Interviewer: What is the target?

Designer: A NUDIX domain-containing protein from Paenibacillus, or possibly one domain of it. The site spans several strands, nearby loops and a short stretch of helix.

Interviewer: The target sequence is: MGIRTTCLCLIQRDGYYLLQETQLSSSGRIMYRPVGGTMEPGESSLQTVIREVREEIGADLIDPQLLYIIENHYEVPIHEAAEQSHETAGDNDTRAASGDNLIKANELCFIYTAEVADESLYEQSRMIGTEGEQTYTAVWKSLQEIQDVASAFLVPSNLLELLLAEQEGKPYISPLHHRIRHIEQ

The starting design, a 66-residue minibinder, is: MDIDDDERYLVTIVYLFPGDRSQLEEGEMTRREVRRLIREHGPVSVLVVLFDEDNNYRVFREDLRR

Structure prediction before any mutation:
Amino acid sequence: MGIRTTCLCLIQRDGYYLLQETQLSSSGRIMYRPVGGTMEPGESSLQTVIREVREEIGADLIDPQLLYIIENHYEVPIHEAAEQSHETAGDNDTRAASGDNLIKANELCFIYTAEVADESLYEQSRMIGTEGEQTYTAVWKSLQEIQDVASAFLVPSNLLELLLAEQEGKPYISPLHHRIRHIEQ
Amino acid sequence: MDIDDDERYLVTIVYLFPGDRSQLEEGEMTRREVRRLIREHGPVSVLVVLFDEDNNYRVFREDLRR
């Protein structure tokens, strides 16, 4: 089973976060995620987050700092997992077939915080981001706005809890590994 | 993943300082080199992430106590 590593950047101003907004066609739910993407071979997490933000919204980061490292454990139905494996021709994509309904997966996610150099980005209510031939919408959202919509959620799933704790003034225990959360359904 | 002290990994080292400050070092290095860098940095908490060529990883927490 391969492990995906993702690097995301929290860009915020006045309690609002710049988030990629995706409406999931199958469920109608609205997924929010910080801007960022998958770590490429040979990249560090810092190199990844700088590259992804520049590629997707044309922004140069100021003083990016690592805030969290989150390890997610989740289970994926076998039917959905097949789409991700068609590009790997080797036997690295080994499925755990016991039970036959679900495949366990891991994701490591580096969460950075940074400002952007172009102050005009803070004045736009929404942006069109691009990745390859795909486009997406990035919008400013507060944590309250995400919580107010029952069909909306923030990924990775531990991130909302962490950010709410920060806003409530609770002790910052550690930005790092002990925020590794087990996500089983 | 078994860690060889002399094999090179892509490494992220995070030094944690009082007051919620951190400092990051990243690069391609061996576990032996990581230990030397950590020791030279003094009494701080450290998180280390090592990646092998297949993107398997290992996370270590080190407290450089005393």
């Amino acid at each position: 089973m391969g492990i995906r590593t993702t690097c995301l950047c929290l860009i915020q101003r006045d309690g609002y976060y710049l988030l990629q907004e995706t409406q999931l066609s199958s469920s109608g739910r609205i997924m929010y995620r910080p801007v960022g993407g998958t770590m490429e071979p040979g990249e560090s997490s810092l190199q990844t987050v700088i590259r992804e933000v520049r590629e997707e919204i044309g922004a140069d980061l100021i003083d990016p700092q690592l805030l969290y490292i989150i390890e997610n454990h989740y289970e994926v139905p076998i039917h959905e997992a097949a789409e991700q494996s068609h590009e790997t021709a080797g036997d690295n994509d080994t499925r755990a077939a016991s039970g036959d309904n679900l495949i366990k997966a891991n994701e490591l996610c580096f969460i950075y915080t940074a400002e952007v150099a172009d102050e005009s980005l803070y004045e736009q209510s929404r942006m069109i981001g691009t990745e390859g031939e795909q486009t997406y919408t990035a919008v400013w959202k507060s944590l309250q706005e995400i919580q107010d919509v029952a069909s909306a959620f923030l990924v990775p799933s531990n991130l909302l809890e962490l950010l709410l704790a920060e806003q409530e003034g609770k002790p910052y225990i550690s930005p790092l590994h002990h925020r590794i959360r087990h996500i089983e359904q | 993943m078994d860690i060889d002290d002399d094999e090179r990994y892509l490494v992220t080292i995070v030094y944690l300082f009082p007051g919620d400050r951190s400092q990051l070092e990243e690069g391609e290095m061996t576990r032996r080199e990581v230990r030397r860098l950590i020791r030279e940095h003094g009494p701080v908490s450290v998180l280390v992430v090592l990646f092998d060529e297949d993107n398997n990883y290992r996370v270590f927490r080190e407290d450089l106590r005393r």

How should we read the results?

Designer: All structures and binding effects here are computer predictions, not laboratory measurements. Each variant edits the current lead, initially the starting design, and is compared with it.

Interviewer: What does L47M do, in the binder's third strand?

Designer: Predicted binding is weaker. Methionine is more flexible than leucine, but neither design has a reliable placement on the target, so contacts cannot explain the difference.

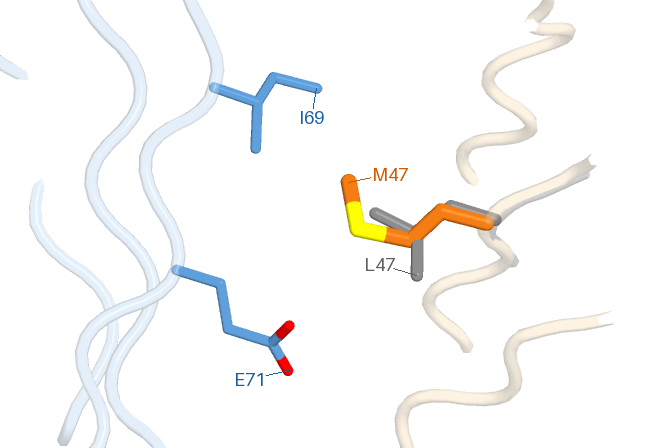
L47M near target I69 and E71, with old side chains gray, new ones orange and target residues blue. In every panel, a dashed line is a polar contact in that particular model; a bond that most other predictions lack is treated as absent in the text.

Interviewer: And L10M, E28F and V59L?

Designer: Computed binding goes up sharply, and this becomes the current lead. A definite pose emerges, with M10 in the first strand against target G42, E43 and S44, and L59 in the fourth against target I180. F28, in the second, makes no lasting contact. The longer reach of methionine and leucine may help, but the three edits share the credit.

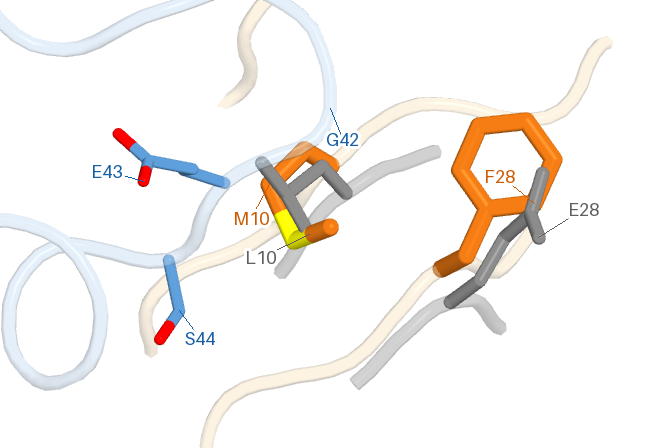
L10M and E28F with target G42, E43 and S44.

Interviewer: What about M10L, V49I, Y57F and L59V?

Designer: Predicted binding is much weaker, and the pose becomes uncertain. Two edits undo recent changes, and a third enlarges V49, which grazes target L108 and F110. In the current lead, Y57 rests against target I3, E71 and L108 and hydrogen-bonds to E71, using a hydroxyl that phenylalanine lacks. Any of these could matter.

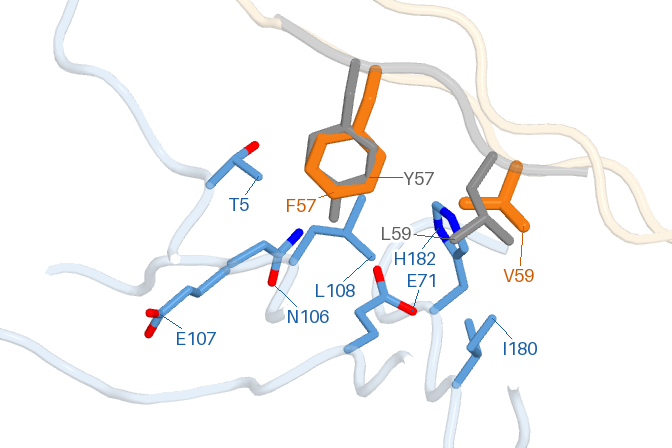
Y57F and L59V near target E71, L108 and I180.

Interviewer: L59E on its own?

Designer: Computed binding goes down steeply, leaving no dependable pose. Leucine meets the hydrocarbon side chain of target I180, where a charged group is probably costly to bury.

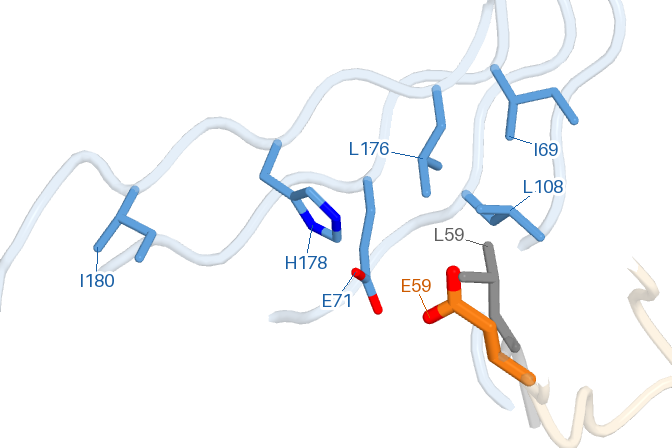
L59E near target I69, E71 and I180.

Interviewer: How do D20Y, E26Q and Y57K fare?

Designer: They give far weaker predicted binding and no settled placement. D20 has no regular target contact, but E26, also in the second strand, hydrogen-bonds to target S44 and S45 and the backbone of S45 and L46. Glutamine removes its charge, while lysine removes Y57's ring, so there are several suspects.

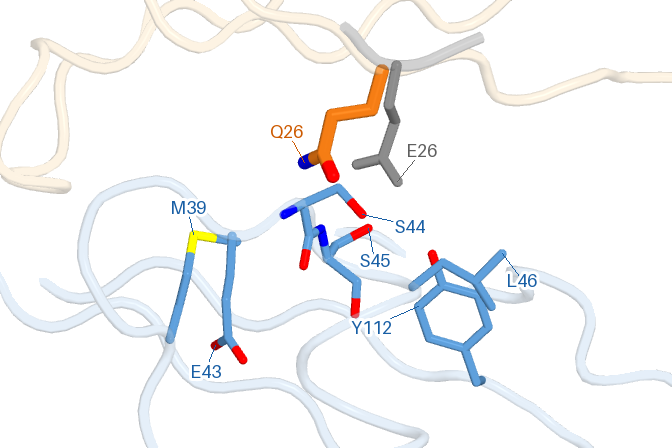
E26Q overlaid on the earlier pose, by target S44, S45 and L46.

Interviewer: Take F51Y, Y57R and L59E.

Designer: Again computed binding goes down a long way, with the pose in doubt. F51, in the third strand, nestles against target T5, M39, L108 and F110, a largely nonpolar patch that may not suit a hydroxyl. Y57 loses its ring too, but L59E is already damaging alone, so this says little about the other two.

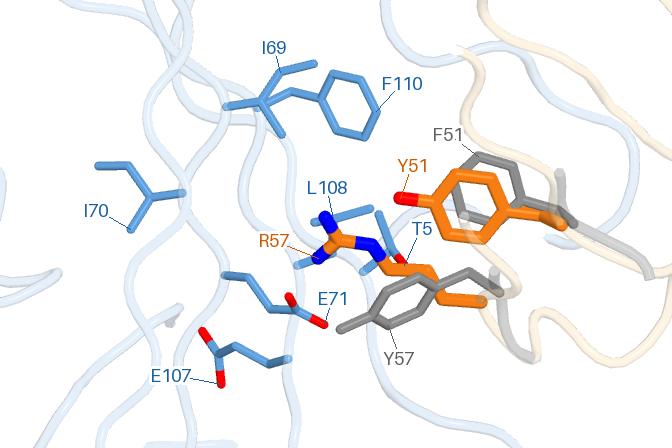
Y57R and F51Y overlaid on the earlier pose, by target E71, L108 and F110.

Interviewer: What happens with R21K, in the second strand?

Designer: Predicted binding is weaker. Arginine brushes target Q65 and P175, whereas lysine keeps the charge but has no stable contact. Binder E26 also stops packing against target S45, and binder L59 leaves target I180, suggesting a shift across the interface.

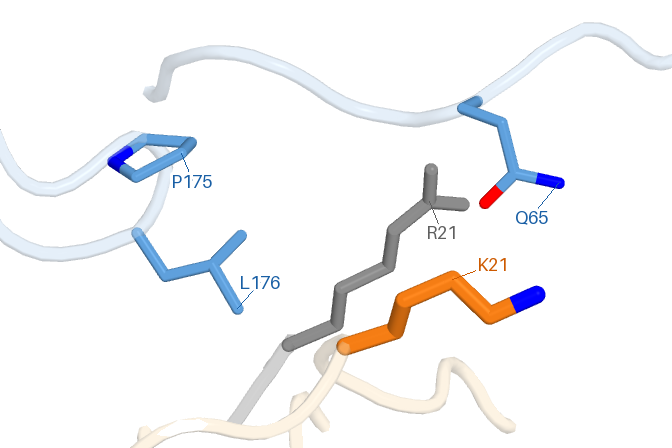
R21K with target Q65, P175 and L176.

Interviewer: And next door, D20G?

Designer: Computed binding goes up, making this the current lead. Neither aspartate nor glycine holds a target contact, but binder L47 and L59 now meet target H177, with L59 leaving I180. Glycine's backbone freedom may let the binder settle differently.

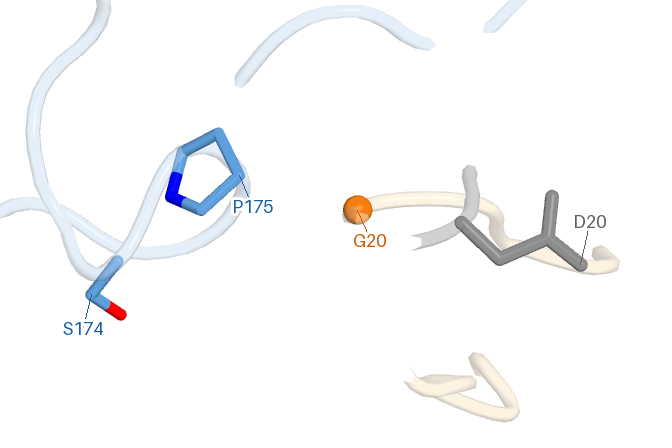
D20G near target S174 and P175.

Interviewer: What of R36E, in the binder's helix?

Designer: Predicted binding is far weaker. Neither side chain engages the target, yet binder L47 and L59 lose target H177, while binder L47 gains target L176 and binder L16 gains target P175. Reversing the charge might disturb the binder itself; the contacts don't establish a cause.

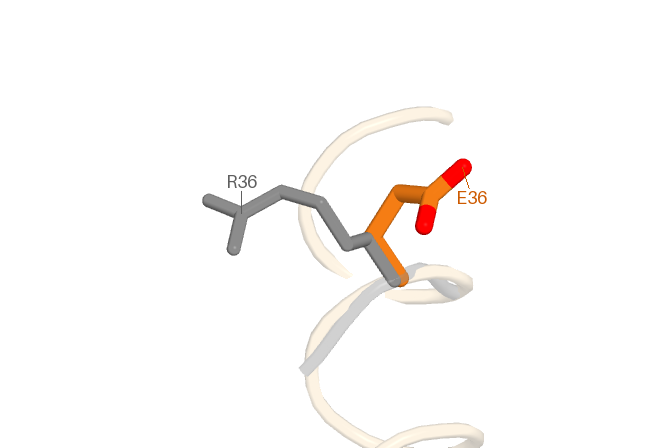
R36E, with no target residue close enough to draw.

Interviewer: Suppose we combine E26D, N55H, Y57H and L59Q.

Designer: Computed binding goes down heavily, and no clear pose remains. Aspartate keeps E26's charge with less reach. In the fourth strand, the edits replace N55, which hydrogen-bonds to the backbone of target M39, shrink Y57's ring, and put a polar group where L59 meets target H177. Their effects cannot be separated.

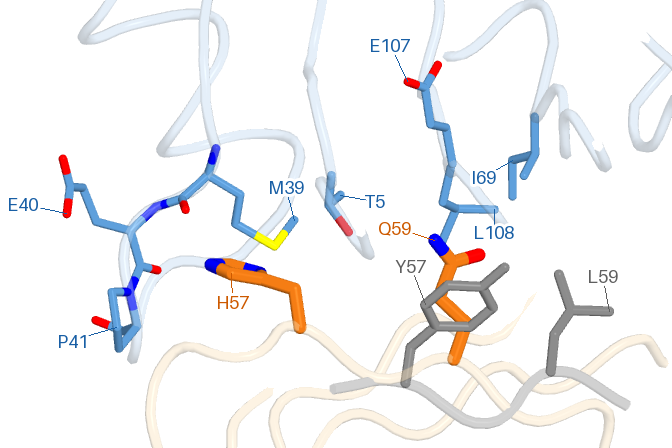
Y57H and L59Q overlaid on the earlier pose, by target M39, I69 and L108.

Interviewer: How about V14T, S22L, F51S and Y57E?

Designer: Much weaker predicted binding follows, without a trustworthy placement. V14, in the first strand, leans on target L176, which binder S22 only skims. Threonine makes that packing more polar, and both aromatic rings against target L108 disappear. Lost nonpolar surface is a plausible explanation.

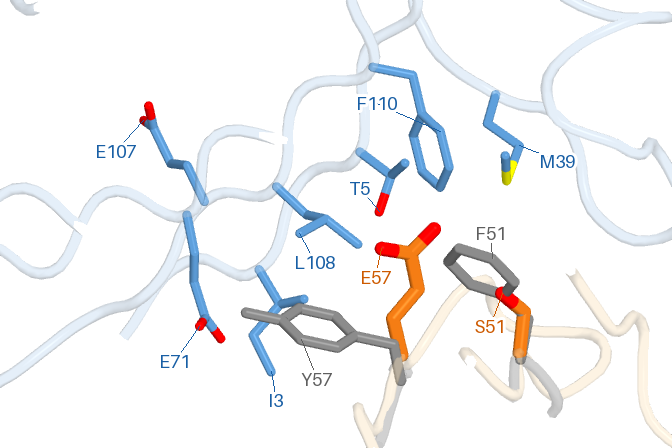
Y57E and F51S overlaid on the earlier pose, by target E71, L108 and F110.

Interviewer: What does V44E do, in the third strand?

Designer: Computed binding goes down markedly, and the pose is no longer reliable. Binder V44 has no persistent target contact, so the interface offers no direct explanation. Valine suits strands better than glutamate, so the binder's fold might be involved.

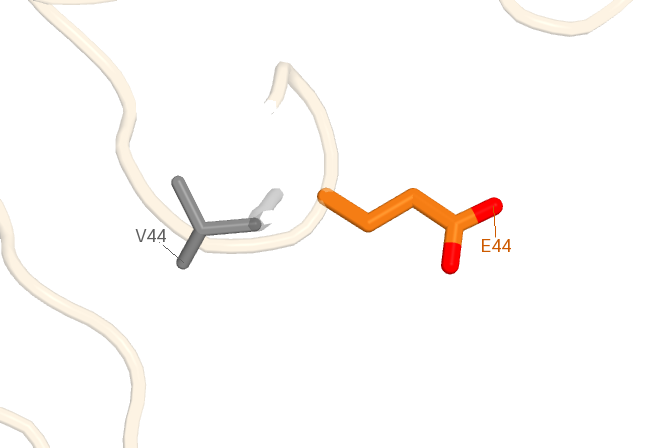
V44E overlaid on the earlier pose, with no target residue close enough to draw.

Interviewer: And E26S?

Designer: Predicted binding is much weaker, with no secure pose. Glutamate's carboxylate can accept hydrogen bonds from serine hydroxyls and backbone amides, which fits target S44, S45 and L46 at the start of a helix. Serine probably lacks the reach and charge to substitute, and here the edit acts alone.

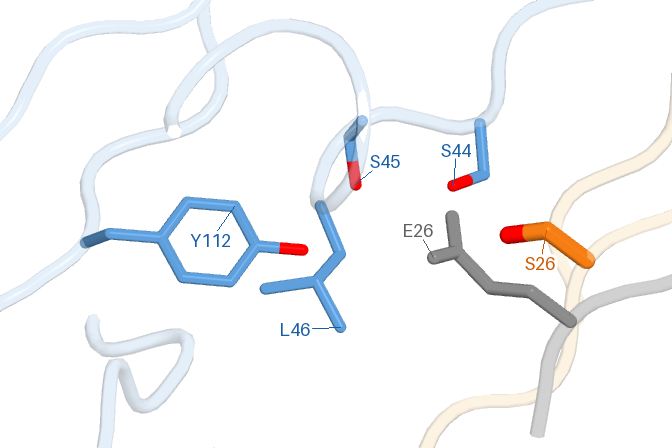
E26S with target S44, S45 and L46.

Interviewer: Consider M10Y, E26Q and N56R.

Designer: Computed binding goes down substantially, and placement is uncertain. A rigid ring replaces the pliable methionine along target G42, E43 and S44, and E26 loses its charge beside the same stretch. N56 makes only glancing contact with target I3. The first two edits seem likelier causes, though neither is isolated.

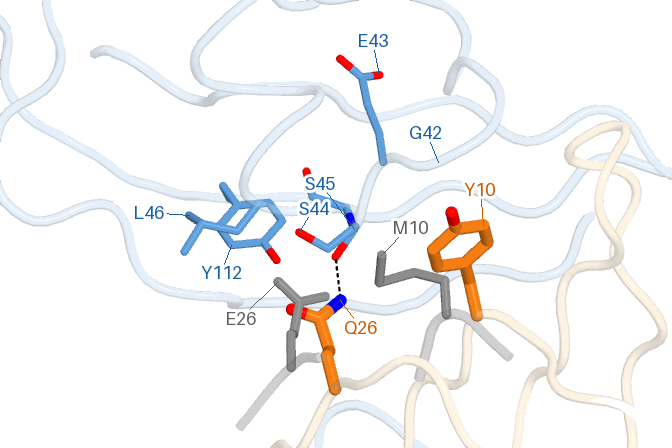
E26Q and M10Y near target G42, E43, S44 and S45.

Interviewer: What comes of T12I, V49Y and N55K?

Designer: Far weaker predicted binding, and no convincing pose. T12, in the first strand, sits against target F110, which binder V49 also grazes, so enlarging both may crowd it. Lysine is also unlikely to reproduce N55's hydrogen bond to the backbone of target M39.

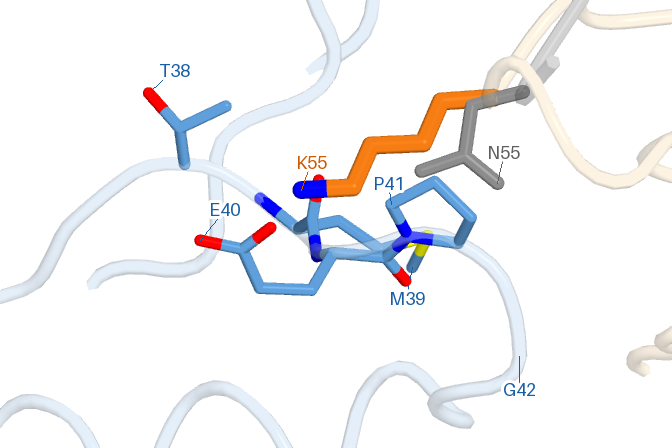
N55K overlaid on the earlier pose, by target M39, E40 and P41.

Interviewer: And L16Q, L24Q and L59R?

Designer: Computed binding goes down sharply, with the placement unresolved. These leucines, on three different strands, contact target L176, Y112 and H177 respectively. Polar or charged replacements probably give up the benefit of burying hydrocarbon there.

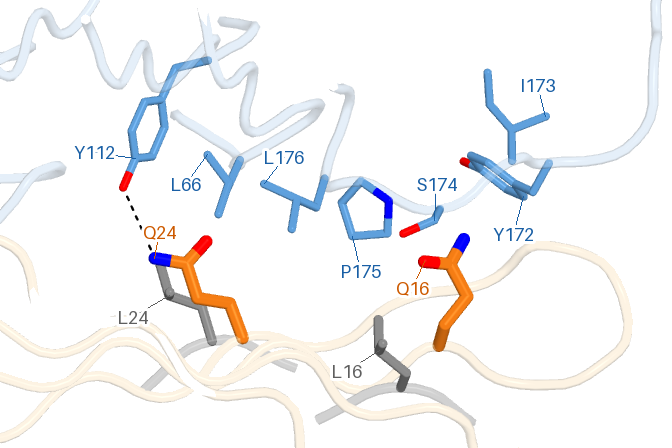
L24Q and L16Q near target L66, Y112 and L176.

Interviewer: How do M10Q, E53I and N55V compare?

Designer: Predicted binding is a great deal weaker, and the pose is doubtful. Glutamine makes position 10 more polar beside target G42 to S44, and valine's side chain cannot hydrogen-bond to target M39. Binder E53, in a loop, scarcely reaches target P41. No single cause can be assigned.

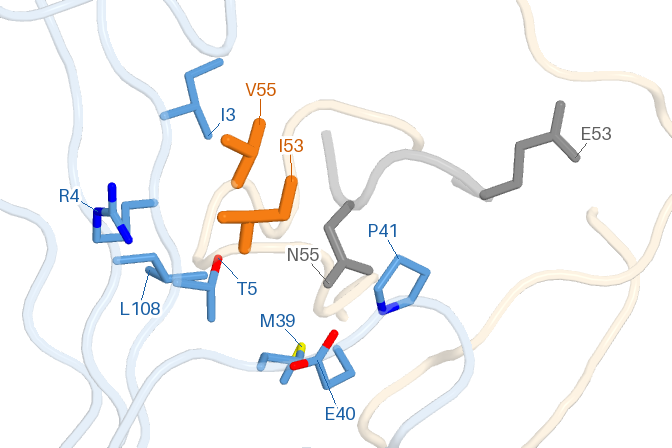
N55V and E53I overlaid on the earlier pose, by target M39, E40 and P41.

Interviewer: What about R8V, R31Y, V44E and V46A?

Designer: Predicted binding is stronger, and this becomes the current lead. These positions, in a loop, the helix and the third strand, have no sustained target contact before or after. Binder F28 takes over from M10 against target G42, but that hardly explains the gain. V44E is harmful alone, so its effect may depend on context, or the other edits may outweigh it.

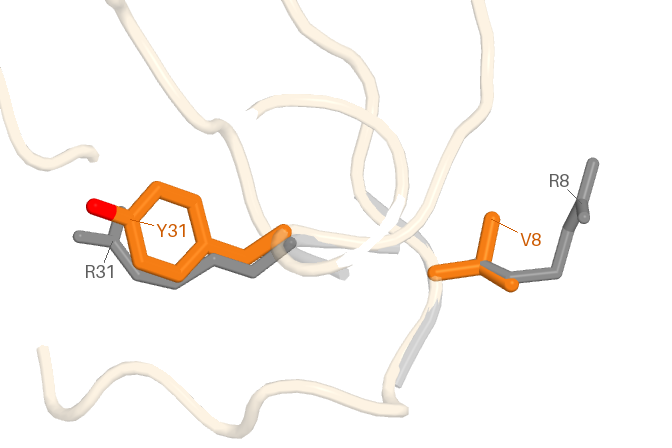
R8V and R31Y, with no target residue close enough to draw.

Interviewer: Which design is best overall?

Designer: That last variant, with a confidently modelled interface and far stronger predicted binding than the start. It carries L10M, E28F, V59L, D20G, R8V, R31Y, V44E and V46A.

Its sequence is: MDIDDDEVYMVTIVYLFPGGRSQLEEGFMTYREVRRLIREHGPESALVVLFDEDNNYRLFREDLRR

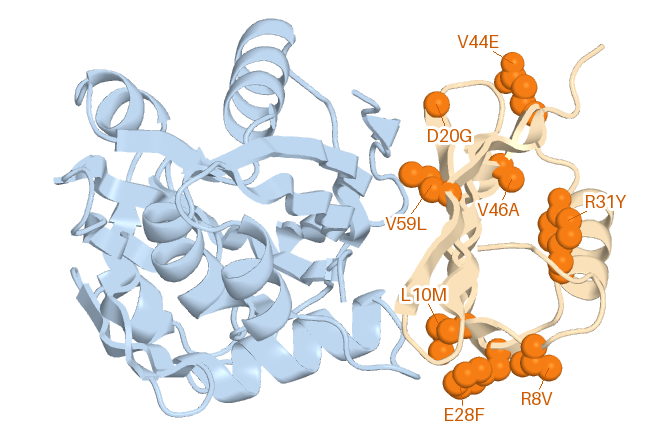
The final complex, with the target pale blue, the binder pale orange and side chains that differ from the start as orange spheres.

Interviewer: So what does this target want from a binder?

Designer: The predictions favor a largely nonpolar strand face with well-placed hydrogen bonds. Single edits give the clearest support to glutamate at binder position 26, facing target S44 to L46, and to leucine over glutamate at 59, which ends up against target E71 and H182.

They also favor keeping F51 on the target's T5, M39, L108 and F110 patch, Y57 bonded to target E71, N55 bonded to the backbone of target M39, and M10 along target E43 and S44, though that evidence comes from combined edits. Binder T12, V14, L24, F28 and L47 complete the packing, against target F110, I180, L66, G42 and I69 respectively.

Avoid shortening E26, stripping the aromatic rings or making the contacting leucines polar. Positions with little direct contact deserve care too: the predictions favor glycine at 20 and keeping arginine at 21 and 36.